The binder covers a surface made mostly of loops, along with a short helical turn and parts of several strands, on an iron-sulfur cluster biosynthesis family protein from Paenibacillus. It is an 89-residue minibinder that faces this surface with its first and third helices. The structures and binding outcomes described here are all computed, and none has been measured.

Target sequence: MHIQITDLAAQRLTESLNDQPGYFKVFYDMEGCGCNGIVVLLIVDEPAALDEQIETNLVPFYVDPKHQLNLESSMKLDSQANYSAYTLSSDSGVISSNLRLRDARAAAVGTASASDACML

Starting binder sequence: SVMELRMLVGRINKHLNELADIVFDLQQEGKSEKEIQKVARAFMKKYVDNDIKRLRELERELDLSQEDYNSYEEVVNLYERFVRKLGLN

This is the structural model for those sequences.
């Protein structure tokens, strides 16, 4: 699998790390903001032991192998102008038109469940 | 109604993710591609195909907001991706 990241998206992803170590993970959240199985982009402290690596033109991304069917072999990650939301797409169509970035690193987390914040 | 469309989007997403788990487990058990396809076709017929058909009918009948259309488009693309990647067409 490969994700081609646009220049604007790459800049914003790098900025989102806030000069701290982190890894990007494509996550299919059944219980979070998209309580019906929405794809989100996580920043995590470490990839999970069974995560599969996704090659990119920036840094490797990660995905739970159970969710590889949710993705394509070749994808594009683009940033919406002047906003943190991203678009993940492929030649066969949009995967997520409003891909949210969520920082799930322990140093960044100190809040209640994100699912409650998004539902209402 | 738009409420039925949103319910169908959620139900299709849920069932496709359940299928992804099933396919992963069968692959870990060393099942053949043909065996996995047979299980996946039966799953789709029982849980997903009628919902997709109804969802497409609703989209043709309704004036959807951009947000609801995006959700519709994403789940239809997800369904079509599963069909293609598993070789079910």
């Amino acid at each position: 699998m490969h994700i081609q990241i646009t220049d604007l998206a790459a800049q914003r992803l790098t900025e989102s790390l806030n000069d701290q170590p982190g890894y990007f993970k494509v996550f299919y959240d059944m219980e979070g903001c998209g309580c019906n199985g929405i794809v989100v982009l996580l920043i995590v402290d470490e990839p999970a032991a069974l995560d599969e690596q996704i090659e990119t033109n920036l840094v490797p991304f990660y995905v739970d192998p159970k969710h590889q069917l949710n993705l394509e072999s070749s994808m594009k990650l683009d940033s919406q102008a002047n906003y943190s939301a991203y678009t993940l797409s492929s030649d066969s169509g949009v995967i997520s038109s409003n891909l949210r970035l969520r920082d799930a690193r322990a140093a960044a987390v100190g809040t209640a469940s994100a699912s409650d914040a998004c539902m209402l | 109604s738009v409420m039925e469309l949103r319910m169908l989007v959620g139900r299709i997403n849920k069932h496709l993710n359940e299928l992804a788990d099933i396919v992963f487990d069968l692959q870990q058990e060393g099942k053949s591609e043909k065996e996995i396809q047979k299980v996946a076709r039966a799953f789709m017929k029982k849980y997903v195909d009628n919902d997709i058909k109804r969802l497409r009918e609703l989209e043709r009948e309704l004036d959807l907001s951009q947000e609801d259309y995006n959700s519709y488009e994403e789940v239809v693309n997800l369904y079509e991706r599963f069909v293609r990647k598993l070789g079910l067409n």

The first variant, F24Y in helix 1, is predicted to bind about as well as the starting design. Either ring lies against the target's Pro65 and Lys66, and the added hydroxyl finds no partner. Phenylalanine stays.

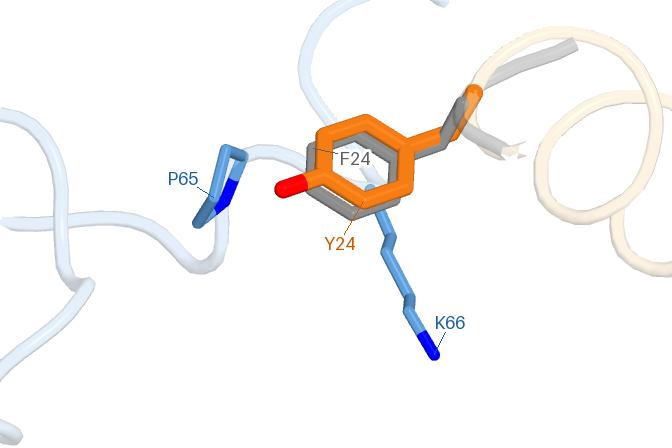
F24Y beside the target's Pro65 and Lys66, with the old side chain in gray, the new one in orange and target residues in blue. Each close-up shows one of several predicted models, with close polar atoms joined by dashes; the text follows the consensus of the predictions, so the two can differ.

R60E, in helix 2, also leaves the prediction essentially unchanged and is not kept. Neither side chain has a steady contact with the target. The binder's Asn13 slips off the target's Asn36 at no apparent cost.

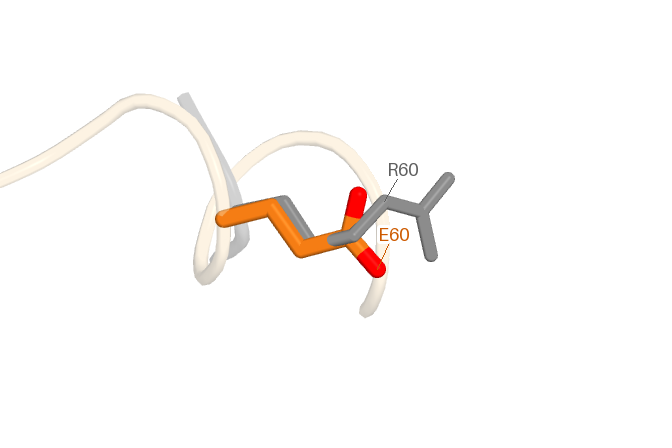
R60E, with no target residue near enough to draw.

With K85Y in helix 3, the design comes out far behind in the prediction. The binder's Lys85 hydrogen-bonds to the target backbone at Gln68 and Leu71 while resting on Leu69. Tyrosine retains only the Leu69 contact, and the binder's Arg81 loses some packing too. A flexible chain ending in an amine probably reaches backbone carbonyls that a rigid ring cannot.

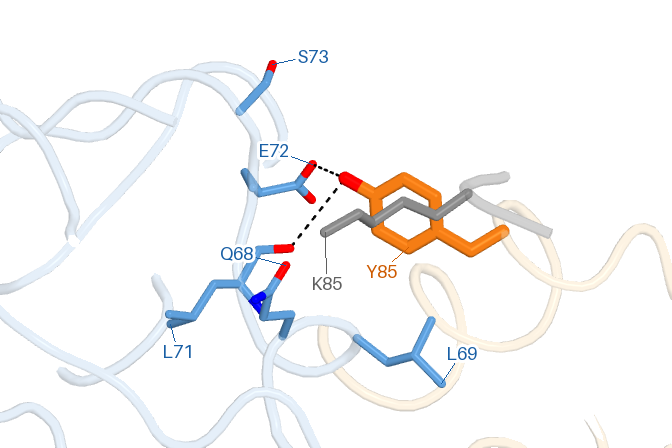
K85Y with the target's Gln68, Leu69, Leu71 and Glu72.

N70Y, in helix 3, is predicted to bind better and becomes the best design so far. The binder's asparagine hydrogen-bonds to the target's Ser97, whereas tyrosine lies across both Ser97 and Asn98. Nearby, the binder's Glu73 replaces Glu74 in bonding to Ser97, and its Glu67 gains a salt bridge to the target's Arg100. The broader ring and the rearranged polar contacts may both contribute.

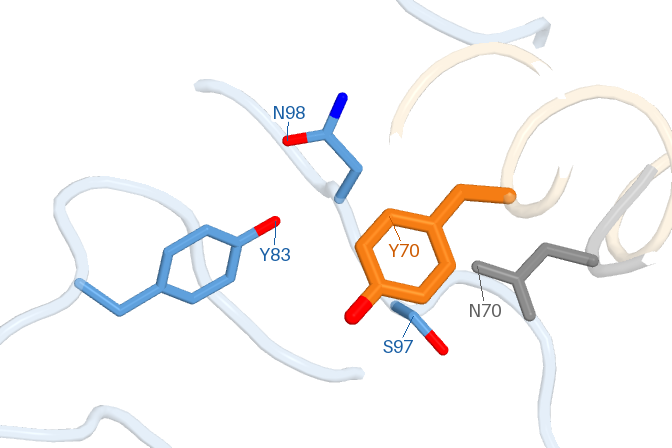
N70Y with the target's Tyr83, Ser97 and Asn98.

K85V falls far behind the best design so far in the prediction. Valine still touches the target's Leu69 but cannot make lysine's hydrogen bonds, here to the backbone of Gln68, Leu69 and Leu71. A large and a small replacement now give the same result, which points to the missing amine more than to size.

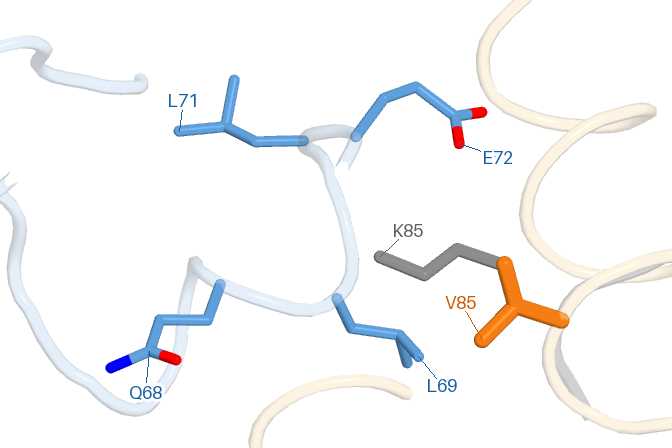
K85V with the target's Gln68, Leu69, Leu71 and Glu72.

The next variant combines N17H in helix 1 with F82H in helix 3 and is predicted to bind worse. The binder's His17 packs against the target's Tyr28 and Met30 but lacks asparagine's hydrogen bond to the target's Asn70, which instead bonds to the binder's His82. The binder's Glu67 and Glu73 also lose their links to the target's Arg100 and Ser97. This variant alone cannot separate the two edits, and the pair is dropped.

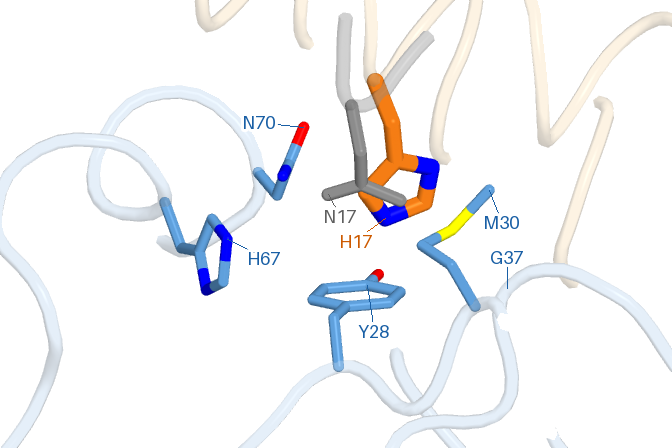
N17H with the target's Tyr28, Met30, His67 and Asn70.

R84L, in helix 3, comes out behind in the prediction. The binder's Arg84 forms a salt bridge with the target's Glu72, while leucine makes no lasting contact. The binder's Arg81 loses its own bridge to Glu72 as well, so the acid appears to be left without either positive partner.

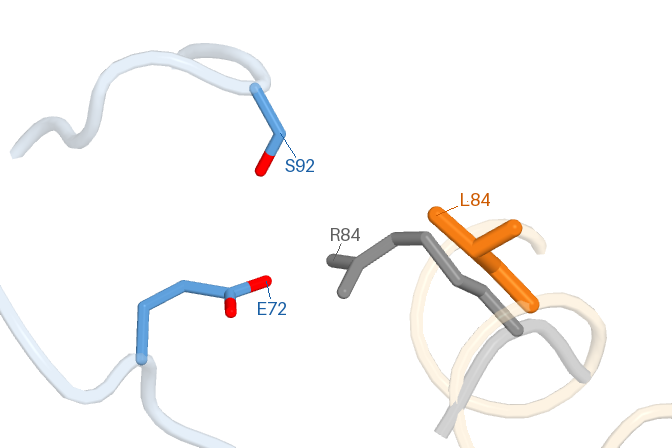
R84L with the target's Glu72 and Ser92.

Together, A20W in helix 1 and R81N in helix 3 are predicted to bind far worse. The model cannot place this variant on the target with confidence, so its contacts are unknown. Before the edits, the binder's Ala20 sits close to the target's Lys66, His67, Leu69 and Asn70, and its Arg81 bonds to the Asn70 backbone and pairs with Glu72. Crowding by tryptophan, the loss of arginine's reach and charge, or both could be responsible.

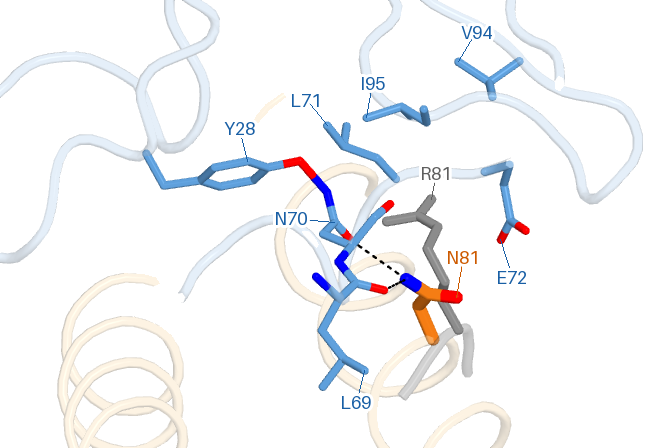
R81N with the target's Asn70, Leu71, Glu72, Val94 and Ile95.

L78M, in helix 3, makes no clear difference to the prediction. Leucine packs against the target's Tyr28 and Asn70, while methionine only grazes Ile38 and Asn70. New contacts from the binder's Glu74 and Arg81 may offset the looser fit. Leucine is retained.

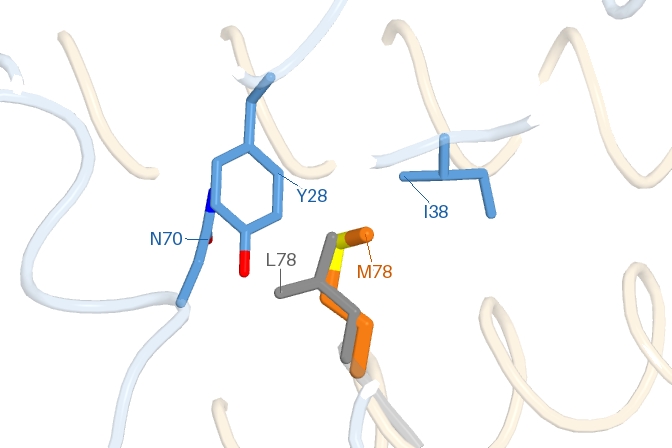
L78M with the target's Tyr28, Ile38 and Asn70.

F82H on its own comes out ahead in the prediction and joins N70Y in the best design so far. Like phenylalanine, histidine rests on the target's Leu69, but its ring nitrogens also allow a hydrogen bond to the target's Asn70. The binder's Ala20 settles against Leu69, and its Arg81 gains contacts with the target's Val94 backbone and Ile95. A polar ring seems well matched to a spot where a leucine adjoins an amide. The result also implicates N17H in the earlier pair's decline.

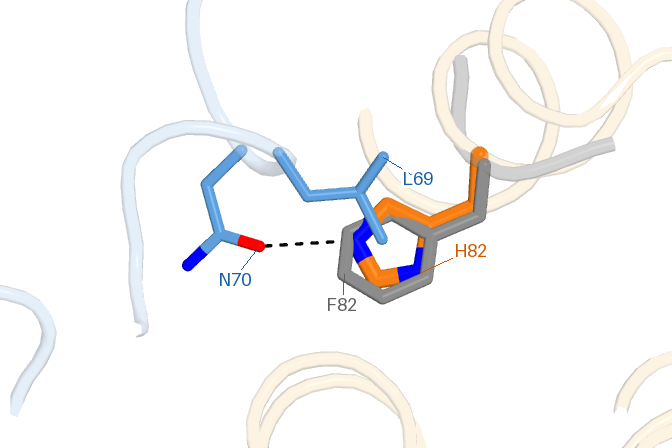
F82H with the target's Leu69 and Asn70.

M3R, near the start of helix 1, is predicted to bind worse. Neither residue holds a steady contact with the target. Elsewhere, the binder's Asn13, Glu67 and Tyr70 lose their contacts with the target's Asp29, Arg100 and Asn98, respectively, but nothing at the edited position explains why.

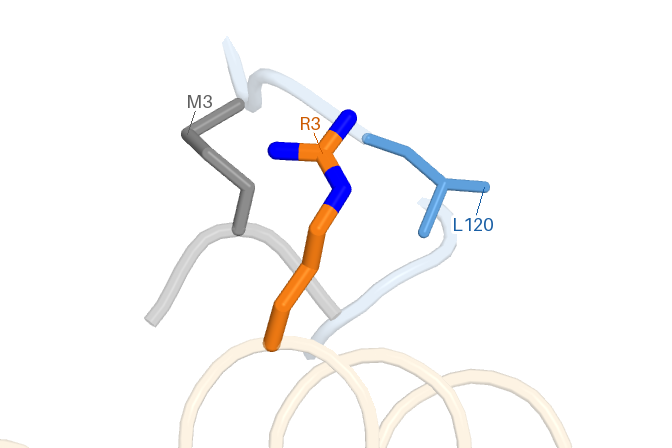
M3R with the target's Leu120.

The prediction for L86V, in helix 3, is level with the best design so far. Valine preserves the hydrophobic contact with the target's Leu69, and the binder's Val23 also meets that residue. The shorter side chain appears sufficient, but is not carried forward.

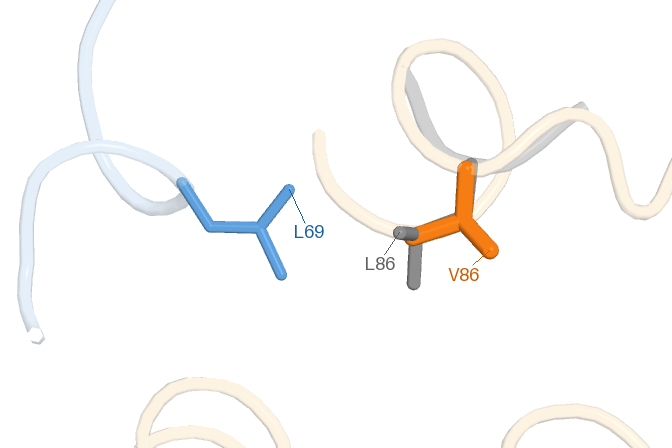
L86V with the target's Leu69.

E73K, in helix 3, puts the design far behind in the prediction. The binder's Glu73 lies against the target's Val94 and hydrogen-bonds to Ser97, whereas lysine merely brushes Val94. The binder's Glu74 takes over at Ser97, but the contacts lost with M3R disappear here too. The charge reversal may unsettle this polar patch, where the binder's Glu67 otherwise pairs with the target's Arg100.

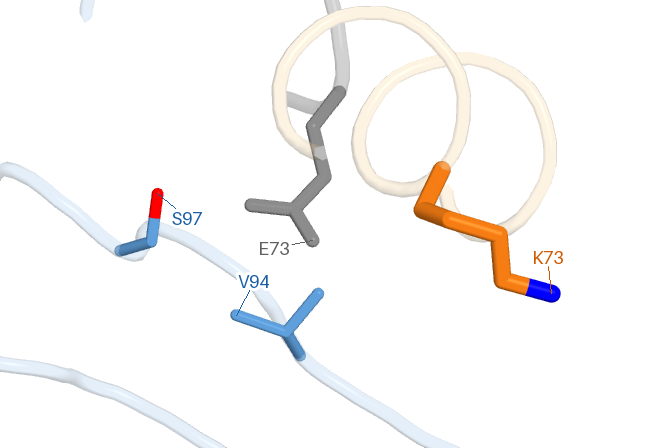
E73K with the target's Val94 and Ser97.

G10K and D21E, both in helix 1, are together predicted to bind better, and both enter the best design so far. The binder's Asp21 hardly reaches the target's Lys66 and His67. Glutamate, one methylene longer, packs against both and hydrogen-bonds to His67. The binder's Lys10 only skims the target's Gly32, Cys33 and Leu120, although replacing glycine could steady the helix. The new contacts are clearer at position 21, but neither edit is tested alone.

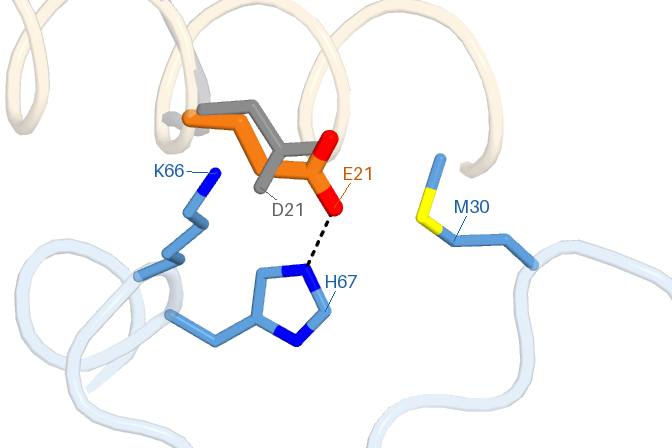
D21E with the target's Met30, Lys66 and His67.

A20Q is predicted to bind far worse. Alanine touches just the target's Leu69, while glutamine also reaches Lys66 and His67 and bonds to the Asn70 backbone. However, the binder's Glu21 no longer packs against His67, its Asp25 loses a salt bridge to Lys66, and its Asn13 loses a bond to the target's Asp29 backbone. A larger side chain here probably displaces its neighbors, which would also fit the variant containing A20W.

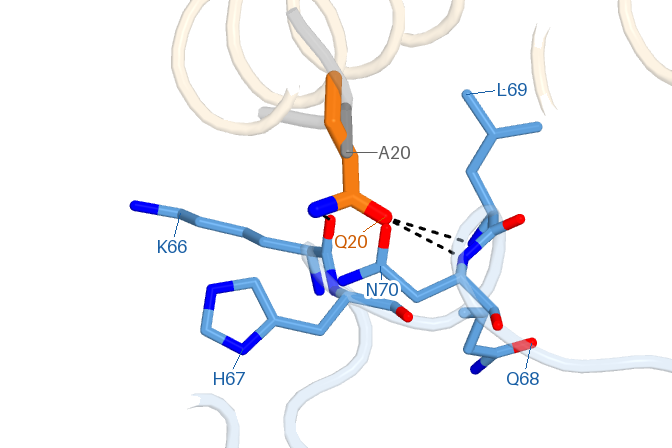
A20Q with the target's Lys66, His67, Leu69 and Asn70.

K46E with E57K neither gains nor loses ground in the prediction. Both positions lie in helix 2, away from the target before and after the edits, and the swap preserves net charge. Neither edit is kept.

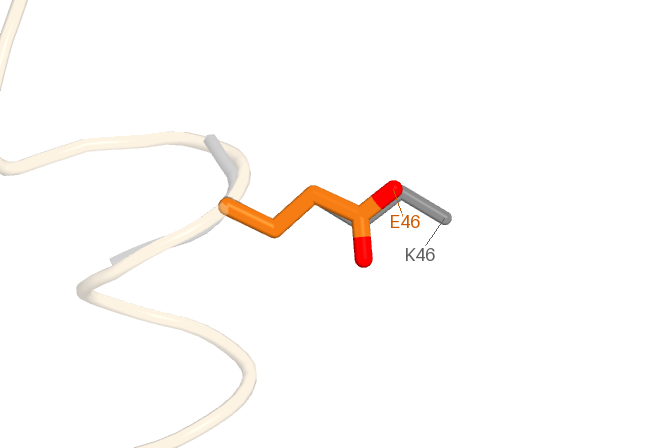
K46E, with no target residue close enough to show.

With H82M, the design is predicted to bind worse. Methionine keeps the contact with the target's Leu69 but gives up the hydrogen bond to its Asn70. The binder's Arg81 also shifts toward the target's Tyr28, leaving Glu72 and Val94. Histidine is thus favored over both methionine and phenylalanine, plausibly because it supplies packing and a polar bond together.

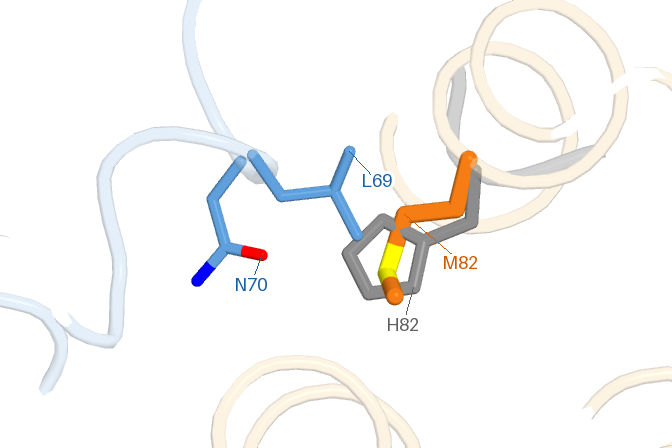
H82M with the target's Leu69 and Asn70.

V9F, in helix 1, comes out behind in the prediction. Valine lightly touches the target's Ile38, and phenylalanine finds no steady contact despite its size. The binder's Glu74 and Val75 lose their packing against Ile38, and its Asn13 loses the bond to the target's Asp29 backbone. The ring may disturb how the two helices sit around Ile38.

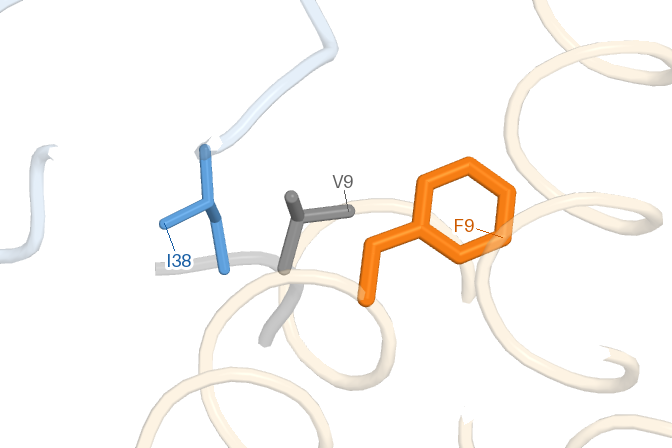
V9F with the target's Ile38.

E21W combined with R84Q is predicted to bind far worse. Tryptophan retains glutamate's contacts with the target's Lys66 and His67 and adds Met30, but removes a negative charge, and the binder's Asp25 loses its bridge to Lys66. Gln84 in the binder cannot replace the salt bridge to the target's Glu72. That loss echoes R84L, although each edit's share of the decline is unresolved.

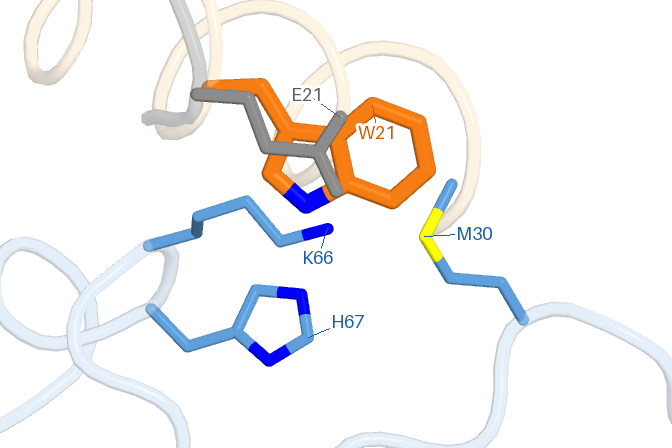
E21W with the target's Met30, Lys66 and His67.

The best design overall carries G10K, D21E, N70Y and F82H. It is predicted to bind far better than the starting design, with a confidently modelled interface.

Final binder sequence: SVMELRMLVKRINKHLNELAEIVFDLQQEGKSEKEIQKVARAFMKKYVDNDIKRLRELERELDLSQEDYYSYEEVVNLYERHVRKLGLN

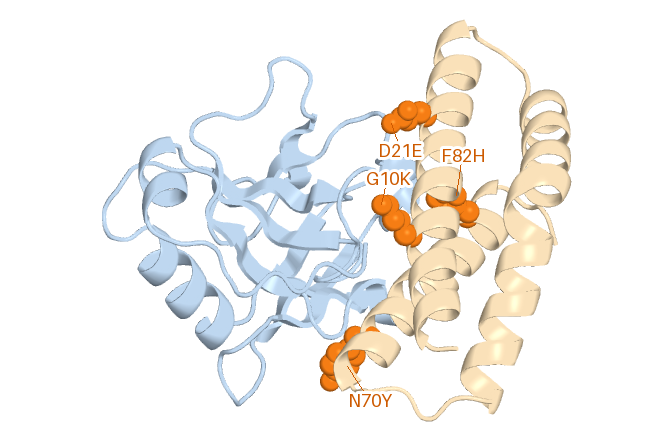
The final complex, with the target in pale blue, the binder in pale orange and the side chains that differ from the start as orange spheres.

The predictions favor a binder that surrounds the target's stretch from Pro65 to Glu72 with well-placed polar groups and modest hydrophobic packing. On helix 3, this means lysine at 85 for the target backbone, arginines at 81 and 84 for Glu72, and histidine at 82 for the target's Leu69 and Asn70. Further along the surface, the binder's Tyr70 covers Ser97 and Asn98, with the acidic Glu73 and Glu67 meeting Ser97 and Arg100. On helix 1, the preferred residues are asparagine at 17 for the target's Asn70, a small alanine at 20 against Leu69, and acids at 21 and 25 facing His67 and Lys66, with Glu21 supported only in combination with Lys10.

Conservative changes at binder positions 24, 78 and 86 are tolerated in the models, as are the charge changes tried in helix 2. The predictions argue against added bulk at 9 or 20, positive charge at 3 or 73, and replacing the hydrogen bonds or salt bridges at 82, 84 and 85 with hydrophobic side chains.